# Interface mutations in a nanobody against a DUF3828 protein

The starting design was a 119-residue nanobody, modelled with all three CDRs against a loop-rich, acidic surface of the DUF3828 domain-containing protein of Ornithobacterium rhinotracheale.

Target: MIKKLSFVLFSCLIFGQQSQNLEEKFIKEFYVSYMNDDKIDLSNYMSRSLINKINQAQKTLDFSYITRSQDITNDMLKSIEVKKLSNKWYQVNYYSIFNKDTTFFKIPLKISKGNHLKIVDIAAPKKLSNKK

Starting binder: EVQLVESGGGLVQPGGSLRLSCAASGRTFSSYHMGWFRQAPGQEREFVALINRRGTSTDYSDSAKGRFTISRDNAKNTVYLQMNSLKPEDTGVYFCAAILFYSVNPQYWGQGTQVTVSS

Predicted structure:
């Protein structure tokens, strides 16, 4: 009984079962999984239209549309935070440190609250919005 | 930018074994999927083996399955290909390749190491 109670408390701390913001947890879990596991099935997290948009944009980018980076580092993984911006809009924040310089990443994205949570938009990188 | 240097090629009899190594230098080796490809004279470069960034998943060509094993050591920035039960058809230049985690095609290639299986 005591071991089961400790397990429940540990699970709550890890998964945030008492959290009031399921959307932020969903987004953080996606970015953590994406940065850790290259075999992630994007269709479990994103709309088909968004996957198609990203695949097309990726043909002209020399960095990841999803992460805004060429690399994945432990600093990025350890610093992932998600905050709500407005109705259905959220922002994923993280940073990387290179040669004492810190680069900050701020990525707005939109959630659909239908039967299942889905990421339906990730803001285009500035490089795409400034050209063509 | 990533630089890749293969080693461990050589001349071996059919049924023999070789272990290829690929030393990587540059940024963030653990951000790349790593692959081995080979090219026989007069043929196109063909896929042999692939290992994901973390070394938790591998894929092989039909000709490599059961005989070859790809592995990586991210602490040493090195990827390996253990080749067993070698056949004359395995003869060729073996190339190490790095694939960025957001890409489907190799972006960086080594210069290659010759493997010759002499009957």
């Amino acid at each position: 009984m005591i071991k089961k109670l400790s397990f429940v408390l540990f699970s709550c701390l890890i998964f945030g079962q008492q959290s009031q913001n399921l959307e932020e947890k969903f987004i953080k879990e996606f970015y953590v999984s994406y940065m850790n596991d290259d075999k992630i099935d994007l269709s479990n997290y994103m709309s088909r239209s968004l996957i198609n948009k990203i695949n097309q944009a990726q043909k002209t980018l020399d960095f990841s549309y999803i992460t805004r980076s060429q690399d994945i580092t432990n600093d990025m993984l350890k610093s992932i935070e998600v905050k709500k911006l407005s109705n259905k809009w959220y922002q994923v924040n993280y940073y990387s440190i290179f040669n004492k310089d810190t680069t900050f990443f701020k990525i707005p994205l939109k959630i659909s609250k239908g039967n299942h949570l889905k990421i339906v938009d990730i803001a285009a990188p500035k490089k795409l919005s400034n050209k063509k | 930018e990533v630089q890749l240097v293969e080693s461990g090629g050589g001349l071996v009899q059919p049924g023999g074994s070789l272990r290829l190594s690929c030393a990587a230098s540059g940024r963030t080796f653990s951000s790349y999927h790593m692959g081995w490809f080979r090219q026989a004279p007069g043929q196109e470069r063909e896929f042999v083996a692939l290992i994901n960034r973390r070394g938790t998943s591998t894929d092989y060509s039909d000709s490599a399955k059961g005989r070859f094993t790809i592995s990586r050591d991210n602490a040493k920035n090195t990827v390996y290909l253990q080749m067993n039960s070698l056949k004359p058809e395995d003869t060729g230049v073996y190339f190490c390749a790095a694939i960025l985690f957001y890409s489907v095609n190799p972006q960086y290639w080594g210069q290659g190491t010759q493997v010759t299986v002499s009957s």

All structures and binding outcomes were computed rather than measured. Numbering is sequential along each chain, and every mutation was in the binder.

CDR1 lay mainly against target D71 and I72, and CDR2 along target M35–K39. CDR3 set F101 and Y102 against the surface around target S64.

## CDR3 and the target D38 loop

Round 1 combined L100→R and S103→R in CDR3. L100 had grazed target Q70, and S103 had no consistent partner. The prediction was a probable loss in affinity against the start. No reliable complex emerged, so contacts could not explain it.

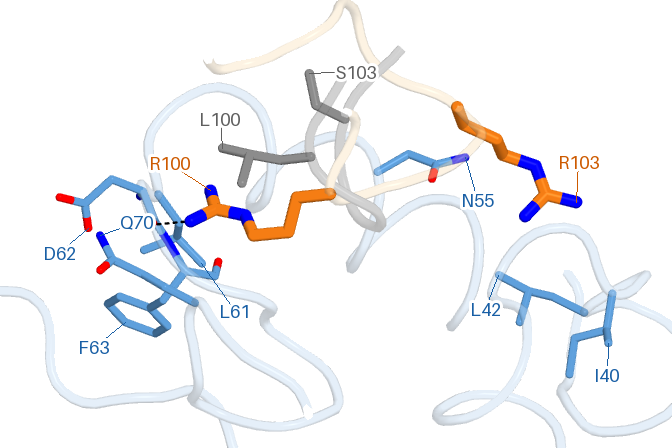
L100→R and S103→R near target D62, F63 and Q70, with old side chains gray, new ones orange and target residues blue. Each close-up shows one of several predicted models, with close polar atoms joined by dashes; the description keeps to bonds found in a majority of the models.

Round 2 made T56→Y at a CDR2 position without lasting contacts. With it in place, the binder was predicted to match the running best. The tyrosine formed hydrogen bonds along target N36–D38, perhaps only repaying the cost of displacing water.

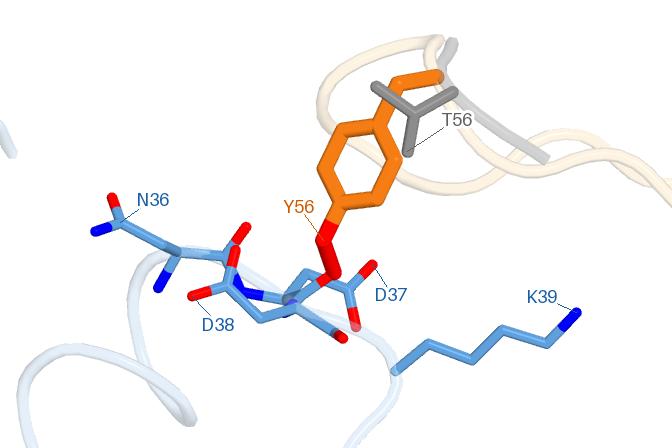
T56→Y beside target N36–K39.

Round 3 tested S103→R alone at that unengaged CDR3 position. The mutant was expected to bind less avidly than the running best. Its placement was uncertain, but this mutation alone could have accounted for the loss in round 1.

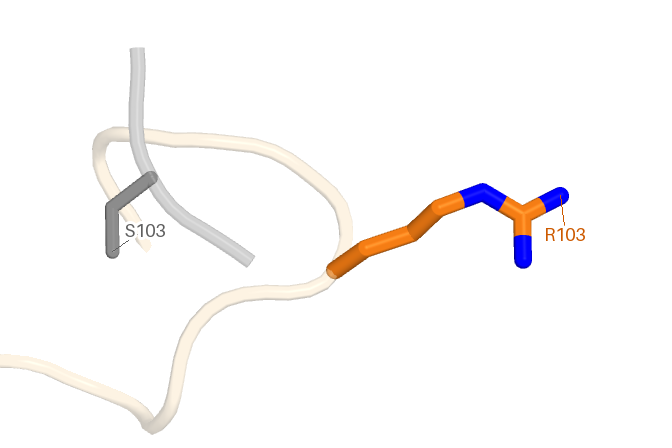
S103→R overlaid on the earlier pose, with no target residue close enough to draw.

Round 4 paired H33→D in CDR1 with S57→T in CDR2. The original residues had hydrogen-bonded to target D38 and K39, respectively. In the prediction, the binder appeared to bind less tightly and lacked a dependable pose. Repulsion between the new aspartate and target D38 was one possible cause.

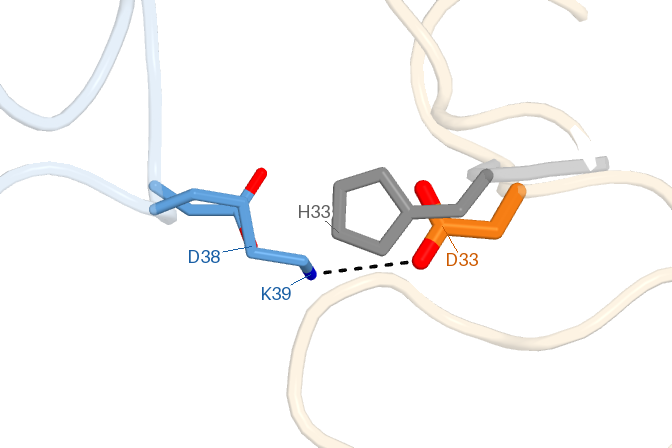
H33→D beside target D38 and K39.

Round 5 joined T56→Y with L100→R, replacing the unengaged threonine and the leucine that grazed target Q70. Following these mutations, the target was predicted to be bound better, and the variant replaced the start as the running best. Y56 hydrogen-bonded to the backbone of target D37 and D38, while R100 rested against target Q70. Because T56→Y alone had been neutral, the arginine probably mattered, plausibly by complementing the acidic surface.

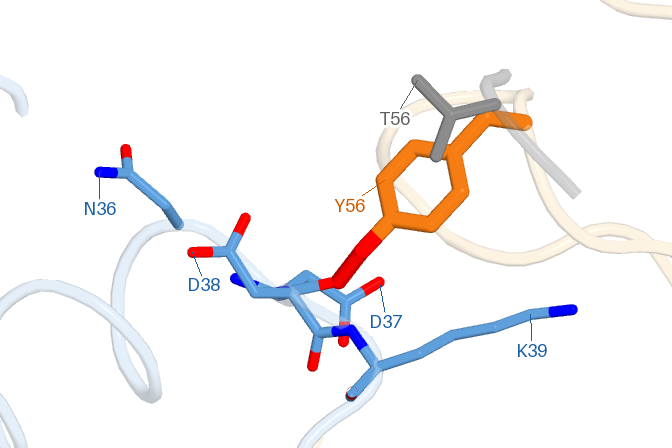
T56→Y alongside target N36–K39.

Round 6 combined the reversion Y56→T, removing those backbone bonds, with I99→K at a CDR3 position lacking stable contacts. Against the running best, the variant tied on predicted affinity and was not retained. T56 only brushed target D37, and K99 found no partner. New hydrogen bonds from binder N52 and R53 to target D37, and a salt bridge from R100 to target D71, may have compensated.

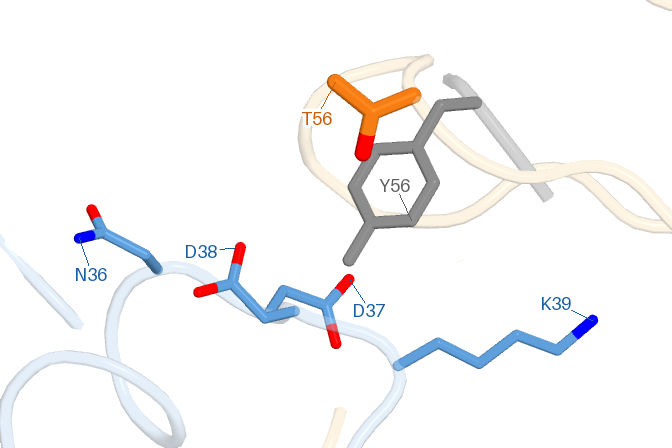
Y56→T beside target N36–K39.

Round 7 applied S103→R to the running best, where the serine still had no regular partner. The computed result was a large loss in affinity. Without a credible pose, the cause remained unresolved.

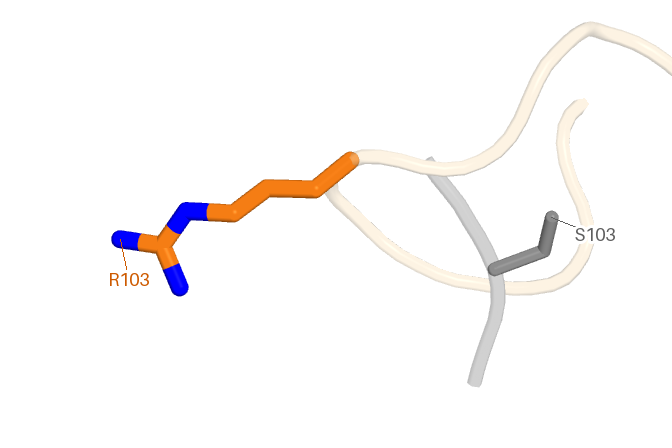
S103→R superimposed on the earlier pose, with no target residue in drawing range.

## CDR2 and the target D71–I72 patch

Round 8 introduced N52→Y in CDR2, where the asparagine had hydrogen-bonded to target D37. With the tyrosine in place, the binder was predicted to outperform the running best, and it was carried forward. Y52 lay against target D38 and K39, and the backbones of binder R54 and G55 gained hydrogen bonds to target D38. Binder R53 lost contact with target D37, and S57 its bond to target K39. The ring probably seated CDR2 more favorably along this loop.

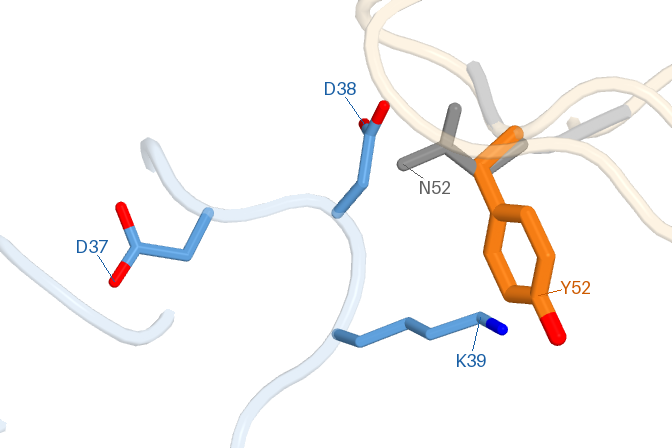
N52→Y beside target D37, D38 and K39.

Round 9 made S31→K and S57→E. In CDR1, S31 had touched target D71 and bonded to the I72 backbone, while S57 had contacted target D38 and K39. The mutant was expected to bind far less avidly and could not be placed reliably. Lysine may have crowded a tight site, or glutamate repelled the acidic loop.

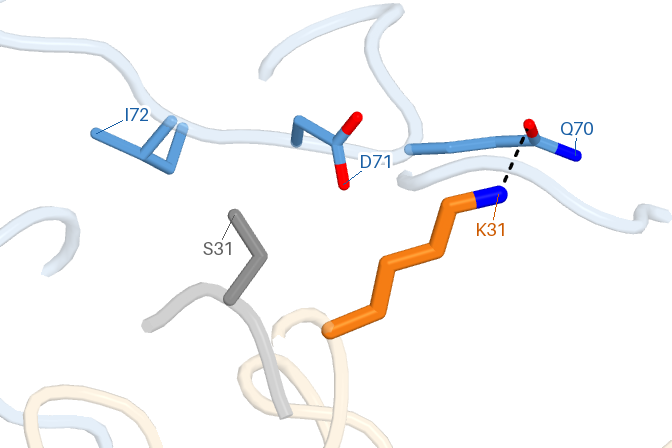
S31→K beside target Q70, D71 and I72.

Round 10 replaced the same CDR1 serine, S31→G, together with F101→L. The CDR3 phenylalanine had contacted target Y34, S64, T67, D71 and I72. The modelled binder appeared to bind much less tightly, with no settled pose. Leucine may have underfilled the ring's site, although glycine could also have loosened CDR1.

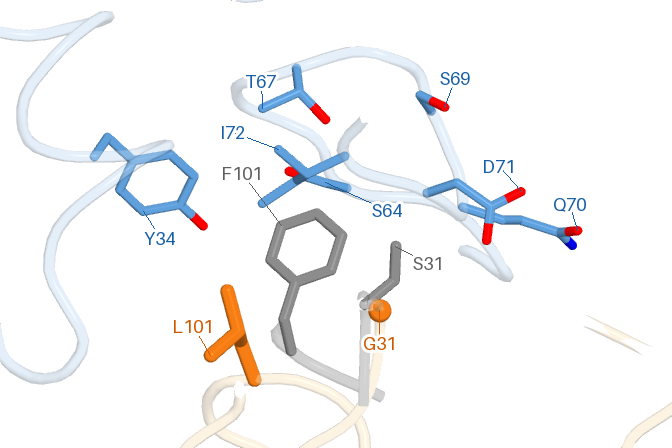
F101→L and S31→G overlaid on the earlier pose, near target Y34, S64, D71 and I72.

Round 11 combined S30→N, at an unengaged CDR1 position, with Y56→F, where the binder backbone bonded to target D38. Following both changes, the target was predicted to be bound about as well as by the running best, which was kept. N30 brushed target I72, and F56 preserved the backbone bond, suggesting that the tyrosine hydroxyl was dispensable.

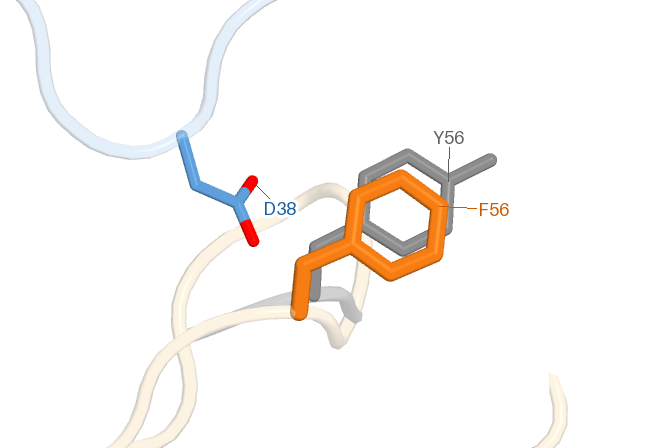
Y56→F beside target D38.

Round 12 made R54→Y and S57→E in CDR2. R54 had hydrogen-bonded to target N36 and D38, and S57 had contacted target D38 and K39. Against the running best, the variant lost heavily on predicted affinity. Y54 rested on target D37, and E57 lay close to that same negative charge. Despite new contacts elsewhere, binder G55 and Y56 lost their backbone bonds to target D38. Repulsion and removal of the arginine may together have displaced CDR2.

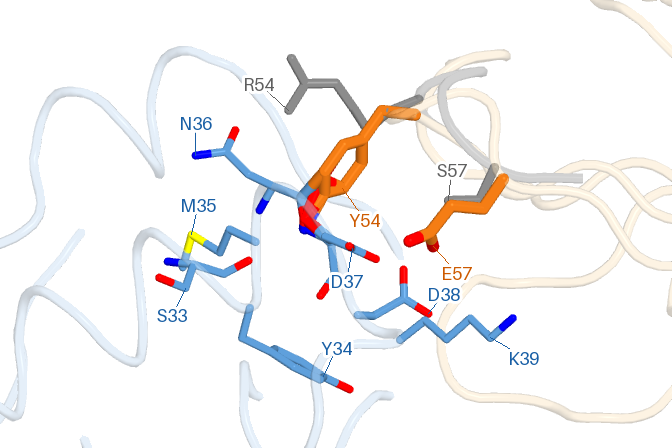
R54→Y and S57→E along target S33–K39.

Round 13 introduced R53→Y and R54→Y. R53 had bonded to the backbone of target M35 and touched I72, while R54 had held target N36 and D38. The prediction indicated a large loss in affinity. No trustworthy pose was obtained, but removing two positive charges beside an acidic loop was a plausible cause.

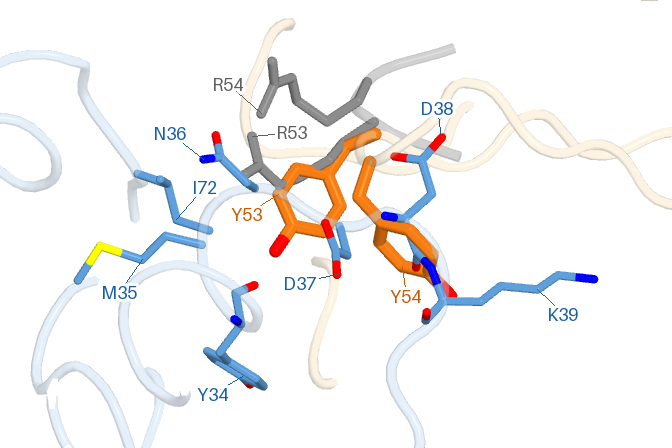
R53→Y and R54→Y overlaid on the earlier pose, near target Y34–K39 and I72.

Round 14 paired the reversion Y52→N with S57→R, both at positions contacting target D38 and K39. With these in place, the binder was predicted to underperform the running best. R57 formed a salt bridge with target D37, which N52 scarcely reached, and binder R54 lost contacts with target N36 and D38. The added charge apparently could not replace the ring's support.

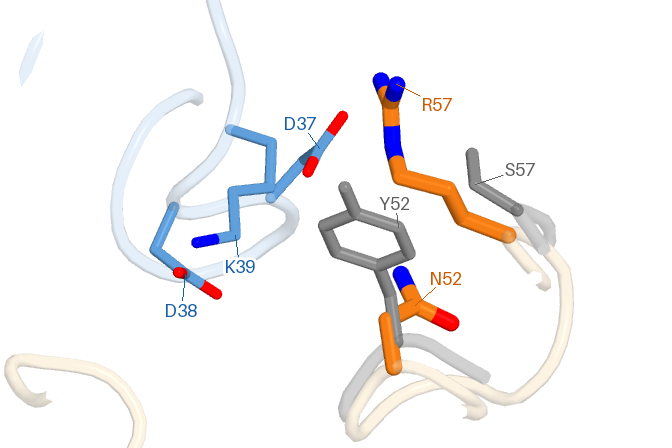
Y52→N and S57→R beside target D37, D38 and K39.

## The CDR3 aromatics and neighboring loops

Round 15 combined R54→I, at the contact with target N36 and D38, and F101→I, at the site including target Y34 and I72. The mutant was expected to bind far less avidly, and its pose was unresolved. Loss of the arginine's polar contacts, the flat ring or both could have been responsible.

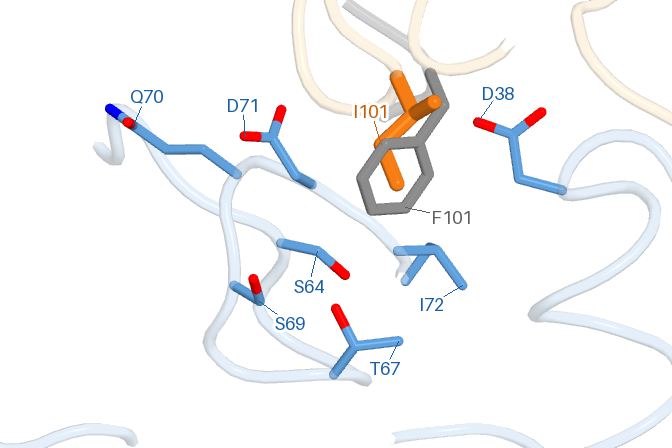
F101→I near target S64, T67, D71 and I72.

Round 16 returned to S103→R, with Y52 now present and the serine still unengaged. The modelled binder appeared to bind about as tightly, and the mutation was not retained. R103 bonded to the backbone of target L61 and formed a salt bridge with D62. Its effect seemed to depend on the surrounding sequence, although these contacts brought no net gain.

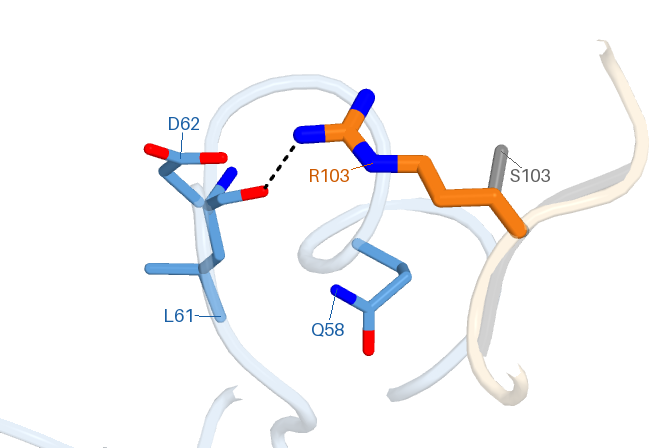
S103→R beside target Q58, L61 and D62.

Round 17 made R54→Q and Y102→M. R54 had engaged target N36 and D38, while Y102 had lain against target Q58, D62, F63, S64 and Q70, bonding to the D62 backbone. Following these mutations, the target was predicted to be bound much more weakly. No reliable complex resulted. Methionine probably could not reproduce the ring's contacts, but the lost charge may also have contributed.

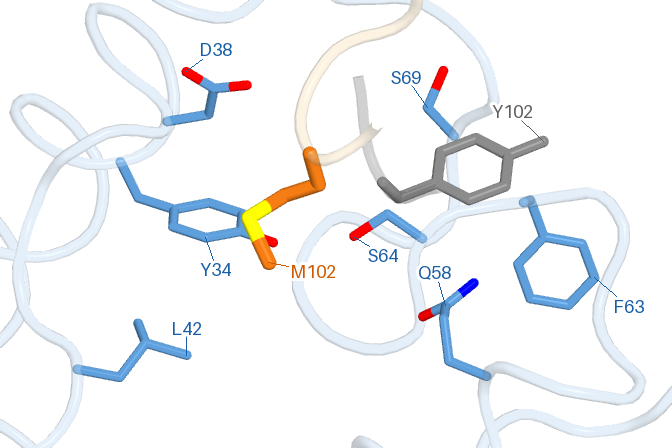
Y102→M near target Q58, F63 and S64.

Round 18 introduced T28→S and H33→R in CDR1. T28 had touched target D71, and H33 no longer had a stable partner. Against the running best, the variant won on predicted affinity by a wide margin and was adopted. S28 added a hydrogen bond to target D71, and R33 formed a salt bridge with target D37. Neighboring contacts shifted, with binder R27 leaving target Q70 for F98. Engaging both aspartates probably helped, although neither mutation was tested alone.

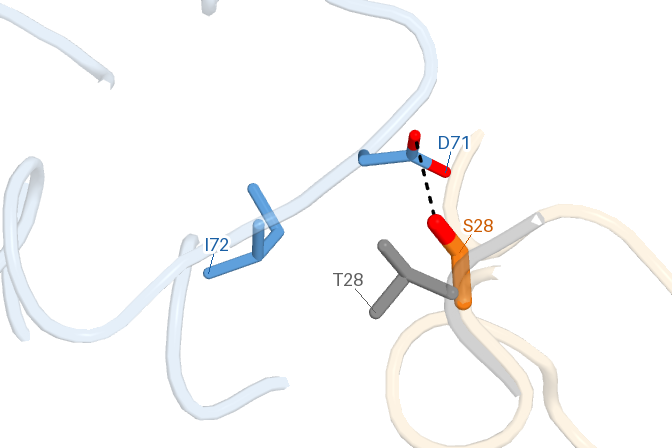
T28→S beside target D71 and I72.

## The whole interface

The best design overall carried T28→S, H33→R, N52→Y, T56→Y and L100→R. It had a confidently modelled interface and was predicted to bind far better than the start.

Final binder: EVQLVESGGGLVQPGGSLRLSCAASGRSFSSYRMGWFRQAPGQEREFVALIYRRGYSTDYSDSAKGRFTISRDNAKNTVYLQMNSLKPEDTGVYFCAAIRFYSVNPQYWGQGTQVTVSS

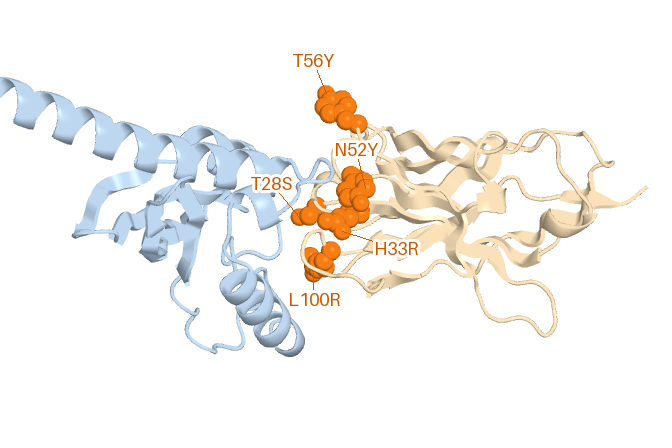
The final complex, with the target pale blue, the binder pale orange and side chains differing from the start as orange spheres.

The predictions favored positive charge facing the target's aspartates, with binder R33, R54 and R100 meeting target D37, D38 and D71, respectively. They also favored aromatic rings at binder positions 52, 101 and 102, arginine at 53, and small polar serines at 28, 31 and 57. Position 56 accepted either tyrosine or phenylalanine. Apart from Y52, these preferences rested largely on paired mutations.

The predictions disfavored variants that placed acids at binder 33 or 57, enlarged S31, or replaced the CDR2 arginines or CDR3 rings. Positive charge was not useful everywhere: arginine at 103 never improved predicted binding, even when it formed a salt bridge.